# Antibody Fv design against a Candidatus Methanomethylicaceae universal stress protein

Target sequence: MKLDKENRIVVAVDLSPISELVMEEASMIAKSLNSDVQIISVISVPGLVVTESDVDRNESRGQEESYVALHKKLVDKYFSDSKLLVETKILYGDPVRKIAEYAEKTNSRMIVLGNRGMGRIQSFLLGSTSEGVIRNSKVSVLVVKK

Starting Fv sequence: VH: QVQLVQSGAEVKKPGESVKVSCKASGYTSDFDEIHWVRQAPGQGLEWMGWINLETGFTQYNEKFKGRVTITADKSTSTAYMELSSLRSEDTAVYYCARDYYFYYYWGQGTTVTVSS VL: DIQMTQSPSSLSASVGDRVTITCKASQNIYYSLAWYQQKPGKAPKLLISSARRLQSGVPSRFSGSGSGTDFTLTISSLQPEDFATYFCQQTFSSPLTFGQGTKVEIK

This is the structural model for those sequences.
């Protein structure tokens, strides 16, 4: 049995400004390939074991609301006139693992995500999430730079 | 293949609590969302909430938040739903369901009957 | 909360008929809509995700369409095994909500 990749791209975005550039590139690629699009964001919950504190619940709820709003905005801006199937998903856990795992388990053809430039020395380095996804993903990765 | 096996039927009196278990078997080393959904006799489906088995993170339908508690034991890949202050209206089949990368697997259901 | 309204609540049809069930969301949910089939005494079975993605093992006579607020499940040629209740579910935001169901009776 031959395993063919689905005609789907996974676009990982966060609340940073680079997400607009990531979506711009991803939308161009998706329209060119006539591909499905999965827009995903990961809420990082390192070391979190069920906590009932008002602070933790309010913080998680606020992050979820922000990502829902972001996803809606990006779908409206980049795909409102499109016939492509575009879906959104919010994941919880370690960003590197969840992004790589999501793309692999859905048999997607590629991951699109951003690289955040940082100061002079750091401007030559990938962010920890993008570097980790490249190292750990069996799916092709496109890194969008500023 | 992932399979969800729920605990057996329960008969309860008004005012009591019930705790239903949902054990995920098969490959479970990855992200797992376990949702709880109930269905009263002859009625539609009602989402109660969900838990991430790996992290313990939960969300609740506010309709049930004061009476429902969803927990998990990562070491046994088991989620639990506890509903307190039972009434006759809580008589329903309670399902767990797993969202697994576009595949949604359901447990067999647990009938909870609340009668005096 | 996003309300999901299905119509009709029930219908009767003959084997071979084309059956259409509609689902309306109270707000824009884009493509975040699932369709389920439930037979008596059984757990629901996912037929279609993302408004139109047919699940593996589901017969091709089932199809989904729509986006935004208006969605349709179509059974192109009803078979005896399609006697069941069908539910839509929005998967856009918490709390996840279901339509009230459509009972399809054969004959």
């Amino acid at each position: 049995m031959k395993l063919d990749k689905e005609n789907r791209i996974v676009v990982a975005v966060d609340l940073s400004p680079i997400s607009e550039l990531v979506m711009e590139e991803a939308s161009m690629i998706a329209k060119s390939l006539n591909s499905d699009v999965q827009i995903i964001s990961v809420i990082s919950v390192p070391g979190l074991v069920v906590t009932e504190s008002d602070v933790d619940r309010n913080e998680s709820r606020g992050q979820e609301e922000s990502y829902v709003a972001l996803h809606k905005k990006l779908v409206d801006k980049y795909f409102s006139d499109s016939k492509l199937l575009v879906e959104t998903k919010i994941l919880y856990g370690d960003p590197v693992r969840k992004i790589a795992e999501y793309a692999e388990k859905t048999n997607s053809r590629m991951i699109v995500l951003g690289n955040r430039g940082m100061g002079r020395i750091q401007s030559f380095l990938l962010g920890s999430t993008s570097e980790g996804v490249i190292r750990n993903s069996k799916v092709s990765v496109l890194v969008v730079k500023k | 293949q992932v399979q969800l096996v729920q605990s057996g039927a329960e008969v309860k009196k008004p005012g009591e609590s019930v705790k239903v278990s949902c054990k995920a078997s098969g490959y479970t080393s990855d992200f797992d969302e376990i949702h709880w959904v109930r269905q009263a006799p002859g009625q539609g489906l009602e989402w109660m909430g969900w838990i991430n088995l790996e992290t313990g993170f939960t969300q609740y339908n506010e309709k049930f938040k004061g009476r429902v508690t969803i927990t998990a034991d990562k070491s046994t890949s088991t989620a639990y739903m506890e509903l307190s202050s039972l009434r006759s209206e809580d008589t329903a089949v309670y399902y767990c369901a797993r969202d697994y990368y576009f595949y949604y697997y359901w447990g067999q259901g647990t009938t909870v009957t609340v009668s005096s | 909360d996003i309300q999901m309204t299905q119509s009709p609540s029930s219908l009767s049809a003959s084997v071979g008929d084309r059956v259409t069930i509609t689902c309306k969301a109270s707000q824009n949910i884009y493509y975040s809509l699932a369709w389920y089939q439930q037979k008596p005494g059984k757990a629901p079975k996912l037929l279609i995700s993302s408004a139109r993605r047919l699940q593996s093992g589901v017969p091709s006579r089932f199809s989904g369409s729509g986006s935004g607020t208006d969605f349709t499940l179509t059974i192109s040629s009803l078979q005896p095994e399609d006697f069941a209740t069908y539910f839509c579910q929005q998967t856009f935001s918490s709390p996840l909500t279901f339509g009230q169901g459509t009972k399809v009776e054969i004959k």

The site covered strands carrying target Glu87, Lys89 and Tyr92, helices carrying Glu64, Lys72, Arg97 and Tyr102, and adjoining loops. Numbering runs sequentially along each chain rather than following an antibody scheme. All structures and binding effects here were computed, not observed. Each round was compared with the parent sequence, the best design up to that point.

## Round 1: heavy-chain p.Tyr101His, light-chain p.Arg52Tyr

Heavy-chain Tyr101 (CDR-H3) hydrogen-bonded to target Glu101 and lay against Tyr102, Lys105 and Thr106. Light-chain Arg52 (CDR-L2) touched target Leu85. Carrying both changes, the binder was predicted to bind far worse than the parent sequence. No reliable pose emerged, so contacts could not explain the loss.

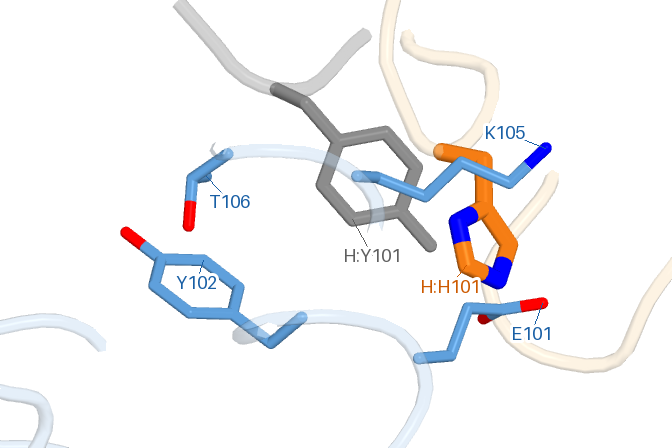
Heavy-chain p.Tyr101His overlaid on the earlier pose near target Glu101, Tyr102, Lys105 and Thr106, with the old side chain gray, the new orange and target residues blue. The close-ups each come from a single predicted structure, whose polar contacts are dashed; a bond that most other predictions lack is treated as absent in the text.

## Round 2: heavy-chain p.Phe57Leu, light-chain p.Tyr31Asn

Heavy-chain Phe57 (CDR-H2) rested on target Ser60 and Tyr92, while light-chain Tyr31 (CDR-L1) only grazed Ser82, Leu84 and Val86. In the model, this variant probably bound more strongly, and it became the parent sequence.

Leu57 packed against target Val45 and Tyr92. Asn31 touched target Leu85 and hydrogen-bonded to the Val86 backbone, and light-chain Arg52 gained a bond to the Lys83 backbone. A short amide may suit exposed backbone better than a bulky ring, though neither change was tested alone.

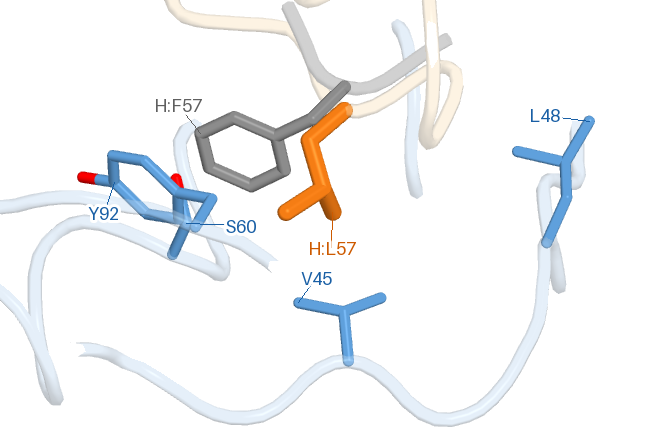
Heavy-chain p.Phe57Leu with target Val45, Leu48, Ser60 and Tyr92.

## Round 3: heavy-chain p.Phe102Leu, light-chain p.Arg53Leu

Heavy-chain Phe102 (CDR-H3) contacted target Arg8 and Thr106. Light-chain Arg53 (CDR-L2) formed salt bridges with target Asp36 and Glu87, despite the nearby positive Arg8. The changes weakened predicted binding and were dropped.

Leu102 kept both contacts, but Leu53 touched only target Leu85. The missing salt bridges were the likelier cause.

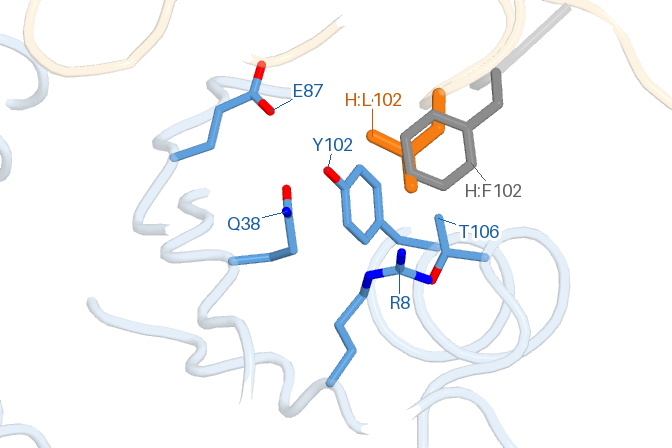
Heavy-chain p.Phe102Leu with target Arg8, Gln38, Glu87, Tyr102 and Thr106.

## Round 4: heavy-chain p.Thr55Val, p.Phe102Asn

Thr55 (CDR-H2) touched target Val45, and Phe102 lay against target Arg8 and Thr106. Basically, the pair left predicted binding where it was, and the parent sequence stayed.

Val55, similar in shape to threonine, kept its contact. Asn102 traded packing for a hydrogen bond to target Tyr102, suggesting that this position did not require a ring.

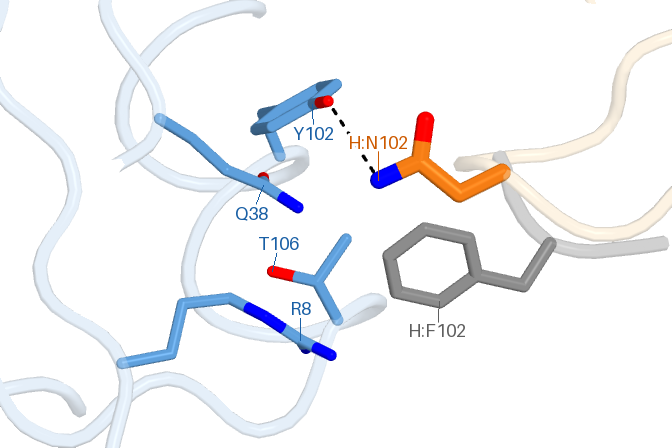
Heavy-chain p.Phe102Asn with target Arg8, Gln38, Tyr102 and Thr106.

## Round 5: heavy-chain p.Asp32Glu, p.Thr58Ala

Neither Asp32 (CDR-H1) nor Thr58 (CDR-H2) had a stable target contact. With these changes on the binder, computed binding was about flat, and they were not kept. The replacements made no lasting contact either, which probably explained the result.

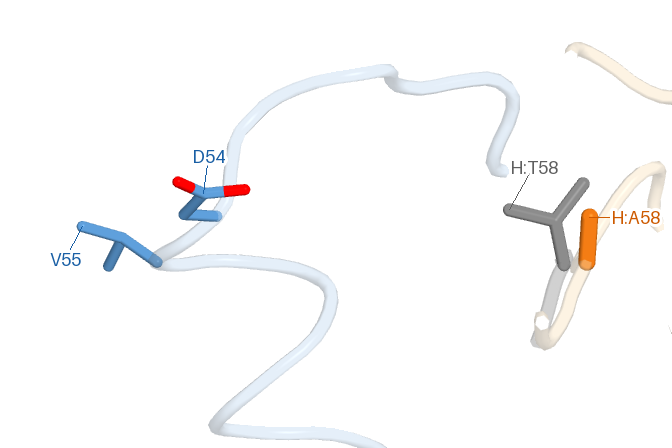
Heavy-chain p.Thr58Ala with target Asp54 and Val55.

## Round 6: heavy-chain p.Tyr101Thr, light-chain p.Phe92Trp

Heavy-chain Tyr101 contacted target Glu101, Tyr102 and Lys105, and light-chain Phe92 (CDR-L3) contacted Val68 and Lys72. The variant showed poorer predicted binding and was discarded.

Thr101 reached only target Thr106, and Trp92 only Lys72. Threonine was probably too short to span the helix surface, but the lost Val68 contact could also have mattered.

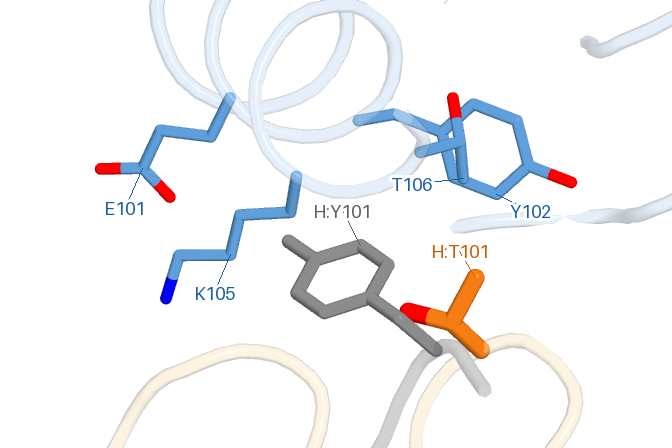
Heavy-chain p.Tyr101Thr with target Glu101, Tyr102, Lys105 and Thr106.

## Round 7: heavy-chain p.Gln59Arg, light-chain p.Tyr30Leu

Heavy-chain Gln59 (CDR-H2) hydrogen-bonded to target Glu64. Light-chain Tyr30 (CDR-L1) covered target Lys72, Val75 and Asp76, hydrogen-bonding to the last. Carrying these changes, the binder was predicted to bind better, and it became the parent sequence.

Arg59 formed salt bridges with target Glu52 and Glu64 and a hydrogen bond with Ser60. Leu30 retained only the Lys72 and Val75 contacts. Nearby, heavy-chain Thr55 reached target Tyr92, and the Thr58 backbone bonded to Glu52. A long cation between two acids plausibly drove the gain, although it was not isolated.

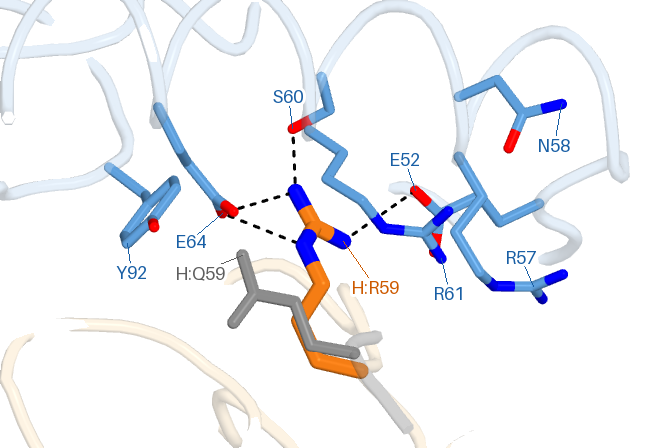
Heavy-chain p.Gln59Arg with target Glu52, Ser60, Arg61 and Glu64.

## Round 8: heavy-chain p.Tyr101Gly, p.Phe102Tyr

Heavy-chain Tyr101 packed against target Tyr102, Lys105 and Thr106, and Phe102 against target Arg8, Gln38 and Thr106. By prediction, this variant probably bound less strongly, so the parent sequence remained.

Gly101 lost steady contact, while the binder's new Tyr102 hydrogen-bonded to target Gln38 and touched Glu87 and Thr106. Removing the ring at heavy-chain 101 seemed the main cost, consistent with rounds 1 and 6.

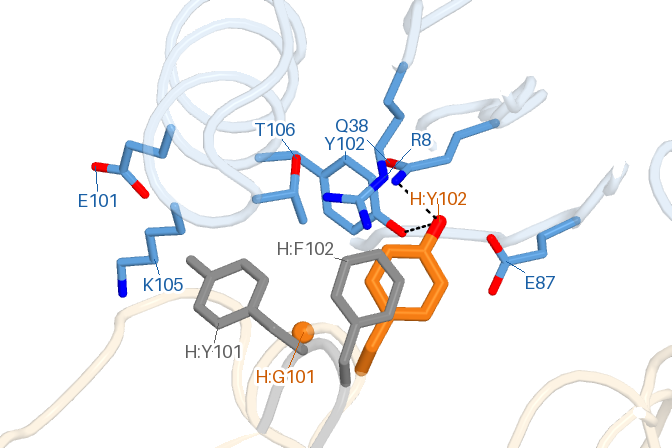
Heavy-chain p.Tyr101Gly and p.Phe102Tyr with target Arg8, Gln38, Tyr102, Lys105 and Thr106.

## Round 9: heavy-chain p.Phe31Tyr, light-chain p.Leu30Phe

Heavy-chain Phe31 (CDR-H1) had no persistent contact, and light-chain Leu30 touched target Lys72 and Val75. The changes weakened modelled binding and were not retained.

Tyr31 stayed clear of the target and Phe30 kept the same partners, so local contacts offered no explanation. Elsewhere, heavy-chain Glu33 gained a salt bridge to target Lys89, but Thr58 and Arg59 lost their bonds to target Glu52, perhaps through a shifted pose.

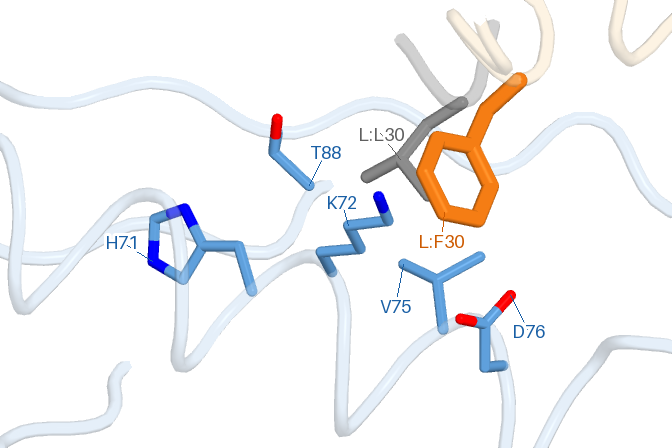
Light-chain p.Leu30Phe with target His71, Lys72, Val75 and Asp76.

## Round 10: heavy-chain p.Arg59Pro, p.Phe102Ala

Arg59 engaged target Glu52, Ser60 and Glu64, while Phe102 touched target Arg8, Gln38 and Thr106. Basically, the pair pushed predicted binding downward, and it was rejected.

Neither replacement held a target contact, and new polar bonds elsewhere apparently did not compensate. Proline removed the charge and would constrain the backbone, though alanine's lost packing may have contributed.

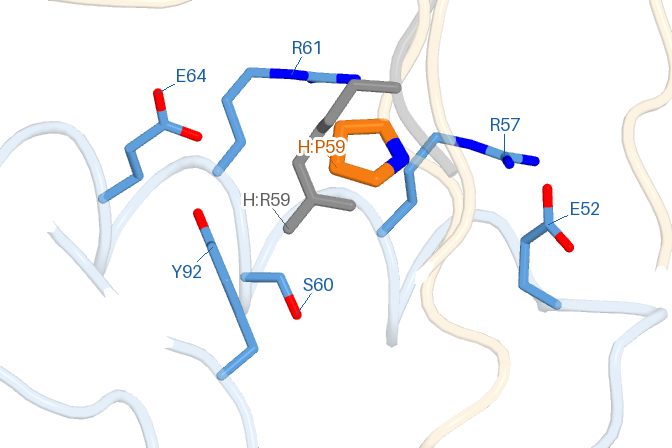
Heavy-chain p.Arg59Pro with target Glu52, Ser60, Arg61 and Glu64.

## Round 11: heavy-chain p.Phe102Trp, light-chain p.Asn28Arg

Heavy-chain Phe102 again started against target Arg8, Gln38 and Thr106, and light-chain Asn28 (CDR-L1) against Lys72. With both changes on the binder, predicted binding was roughly level, so the parent sequence stood.

Trp102 packed against target Glu87, Lys89 and Tyr102, also hydrogen-bonding to that tyrosine. Arg28 formed a salt bridge with target Asp76. The new contacts seemingly just replaced the old ones.

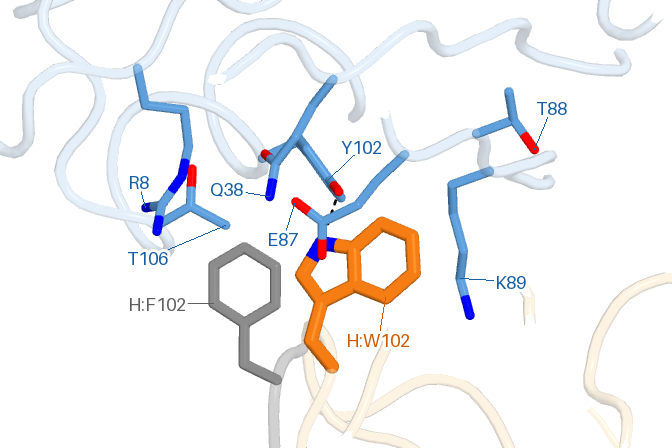
Heavy-chain p.Phe102Trp with target Arg8, Gln38, Glu87, Lys89 and Tyr102.

## Round 12: heavy-chain p.Glu54Gly, light-chain p.Arg53Gly

Heavy-chain Glu54 (CDR-H2) formed salt bridges with target Arg97 and Lys98, as did light-chain Arg53 with Asp36 and Glu87. The variant showed much poorer computed binding and was dropped.

Neither glycine maintained contact. Losing charge pairing on both chains probably explained the large fall, with added loop flexibility another possible cost.

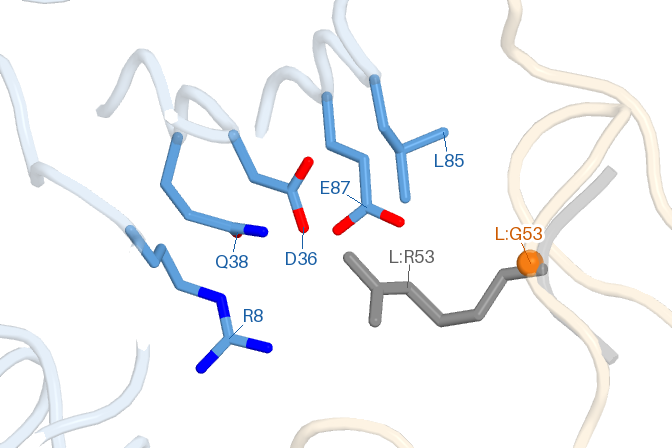
Light-chain p.Arg53Gly with target Arg8, Asp36, Leu85 and Glu87.

## Round 13: heavy-chain p.Glu54Ser, p.Leu57Pro

Glu54 paired with target Arg97 and Lys98, and Leu57 rested on target Tyr92. Carrying these changes, the binder was expected to bind worse, and the parent sequence was kept.

Ser54 managed only a hydrogen bond to target Lys98. Pro57 still touched Tyr92, but heavy-chain Thr55 lost its packing and Thr58 its backbone bond. Both the missing charge and a distorted CDR-H2 were plausible causes.

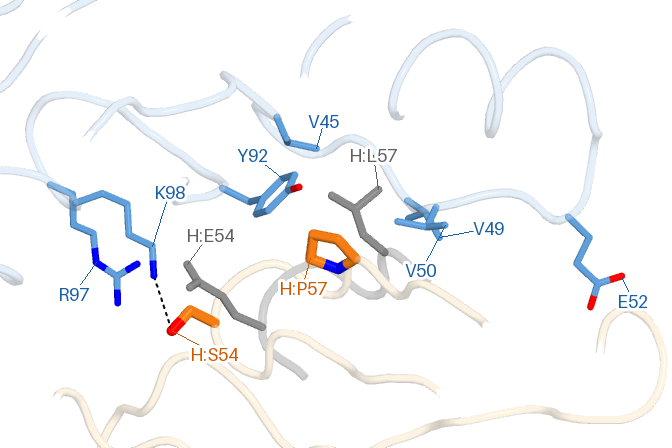
Heavy-chain p.Glu54Ser and p.Leu57Pro with target Val45, Tyr92, Arg97 and Lys98.

## Round 14: light-chain p.Phe92Leu, p.Ser94Lys

In CDR-L3, Phe92 touched target Val68 and Lys72, while Ser94 had no steady partner. In the model, this variant probably bound more strongly, and both changes were adopted.

Leu92 kept the Val68 contact. Lys94 formed a salt bridge with target Glu64 and a hydrogen bond with target Tyr92. Light-chain Gln27 gained a bond to target Lys72, while heavy-chain Arg59 lost its bridge to Glu52. Putting a complementary charge at an idle position likely helped, though leucine may have shared the credit.

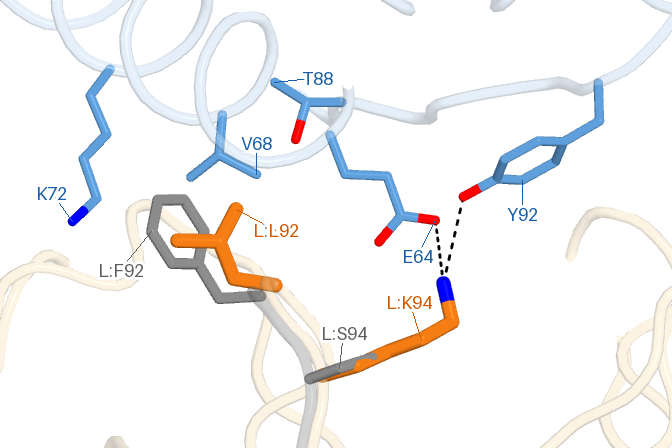
Light-chain p.Phe92Leu and p.Ser94Lys with target Glu64, Val68, Lys72 and Tyr92.

## The resulting design

The best design came from round 14, with a confidently modelled interface and far better predicted binding than the start. It carried heavy-chain p.Phe57Leu and p.Gln59Arg, and light-chain p.Tyr30Leu, p.Tyr31Asn, p.Phe92Leu and p.Ser94Lys.

Final sequence: VH: QVQLVQSGAEVKKPGESVKVSCKASGYTSDFDEIHWVRQAPGQGLEWMGWINLETGLTRYNEKFKGRVTITADKSTSTAYMELSSLRSEDTAVYYCARDYYFYYYWGQGTTVTVSS VL: DIQMTQSPSSLSASVGDRVTITCKASQNILNSLAWYQQKPGKAPKLLISSARRLQSGVPSRFSGSGSGTDFTLTISSLQPEDFATYFCQQTLSKPLTFGQGTKVEIK

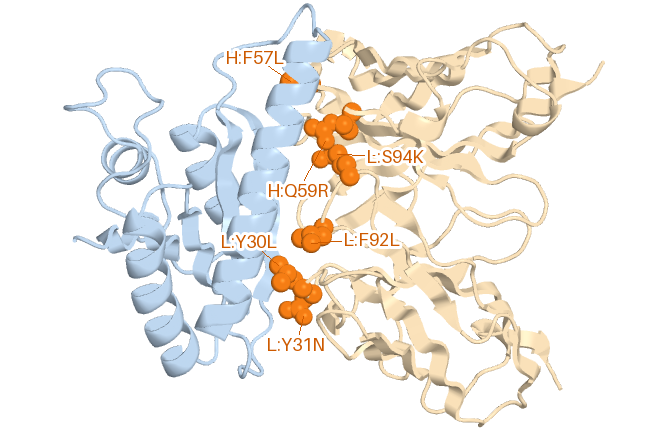
The final complex, with the target pale blue, the binder pale orange and side chains differing from the start as orange spheres.

## What this target wants from a binder

Because changes came in pairs, individual preferences remained inferences. The predictions favored complementary charges: heavy-chain Glu54 against target Arg97 and Lys98, light-chain Arg53 against Asp36 and Glu87, and heavy-chain Arg59 with light-chain Lys94 against Glu64. Heavy-chain Asp99, never varied, also paired with target Lys89.

For packing, they favored tyrosine at heavy-chain 101 and leucines at heavy-chain 57 (target Val49 and Tyr92), light-chain 30 (Lys72 and Val75) and light-chain 92 (Val68). A small amide at light-chain 31 suited the target Val86 backbone. Heavy-chain 102 appeared tolerant of asparagine and tryptophan as well as phenylalanine.

The predictions argued against shrinking heavy-chain Tyr101, removing the charges at heavy-chain 54 and 59 or light-chain 53, placing proline at heavy-chain 57 or 59, and, less certainly, using bulky rings at light-chain 30 and 92.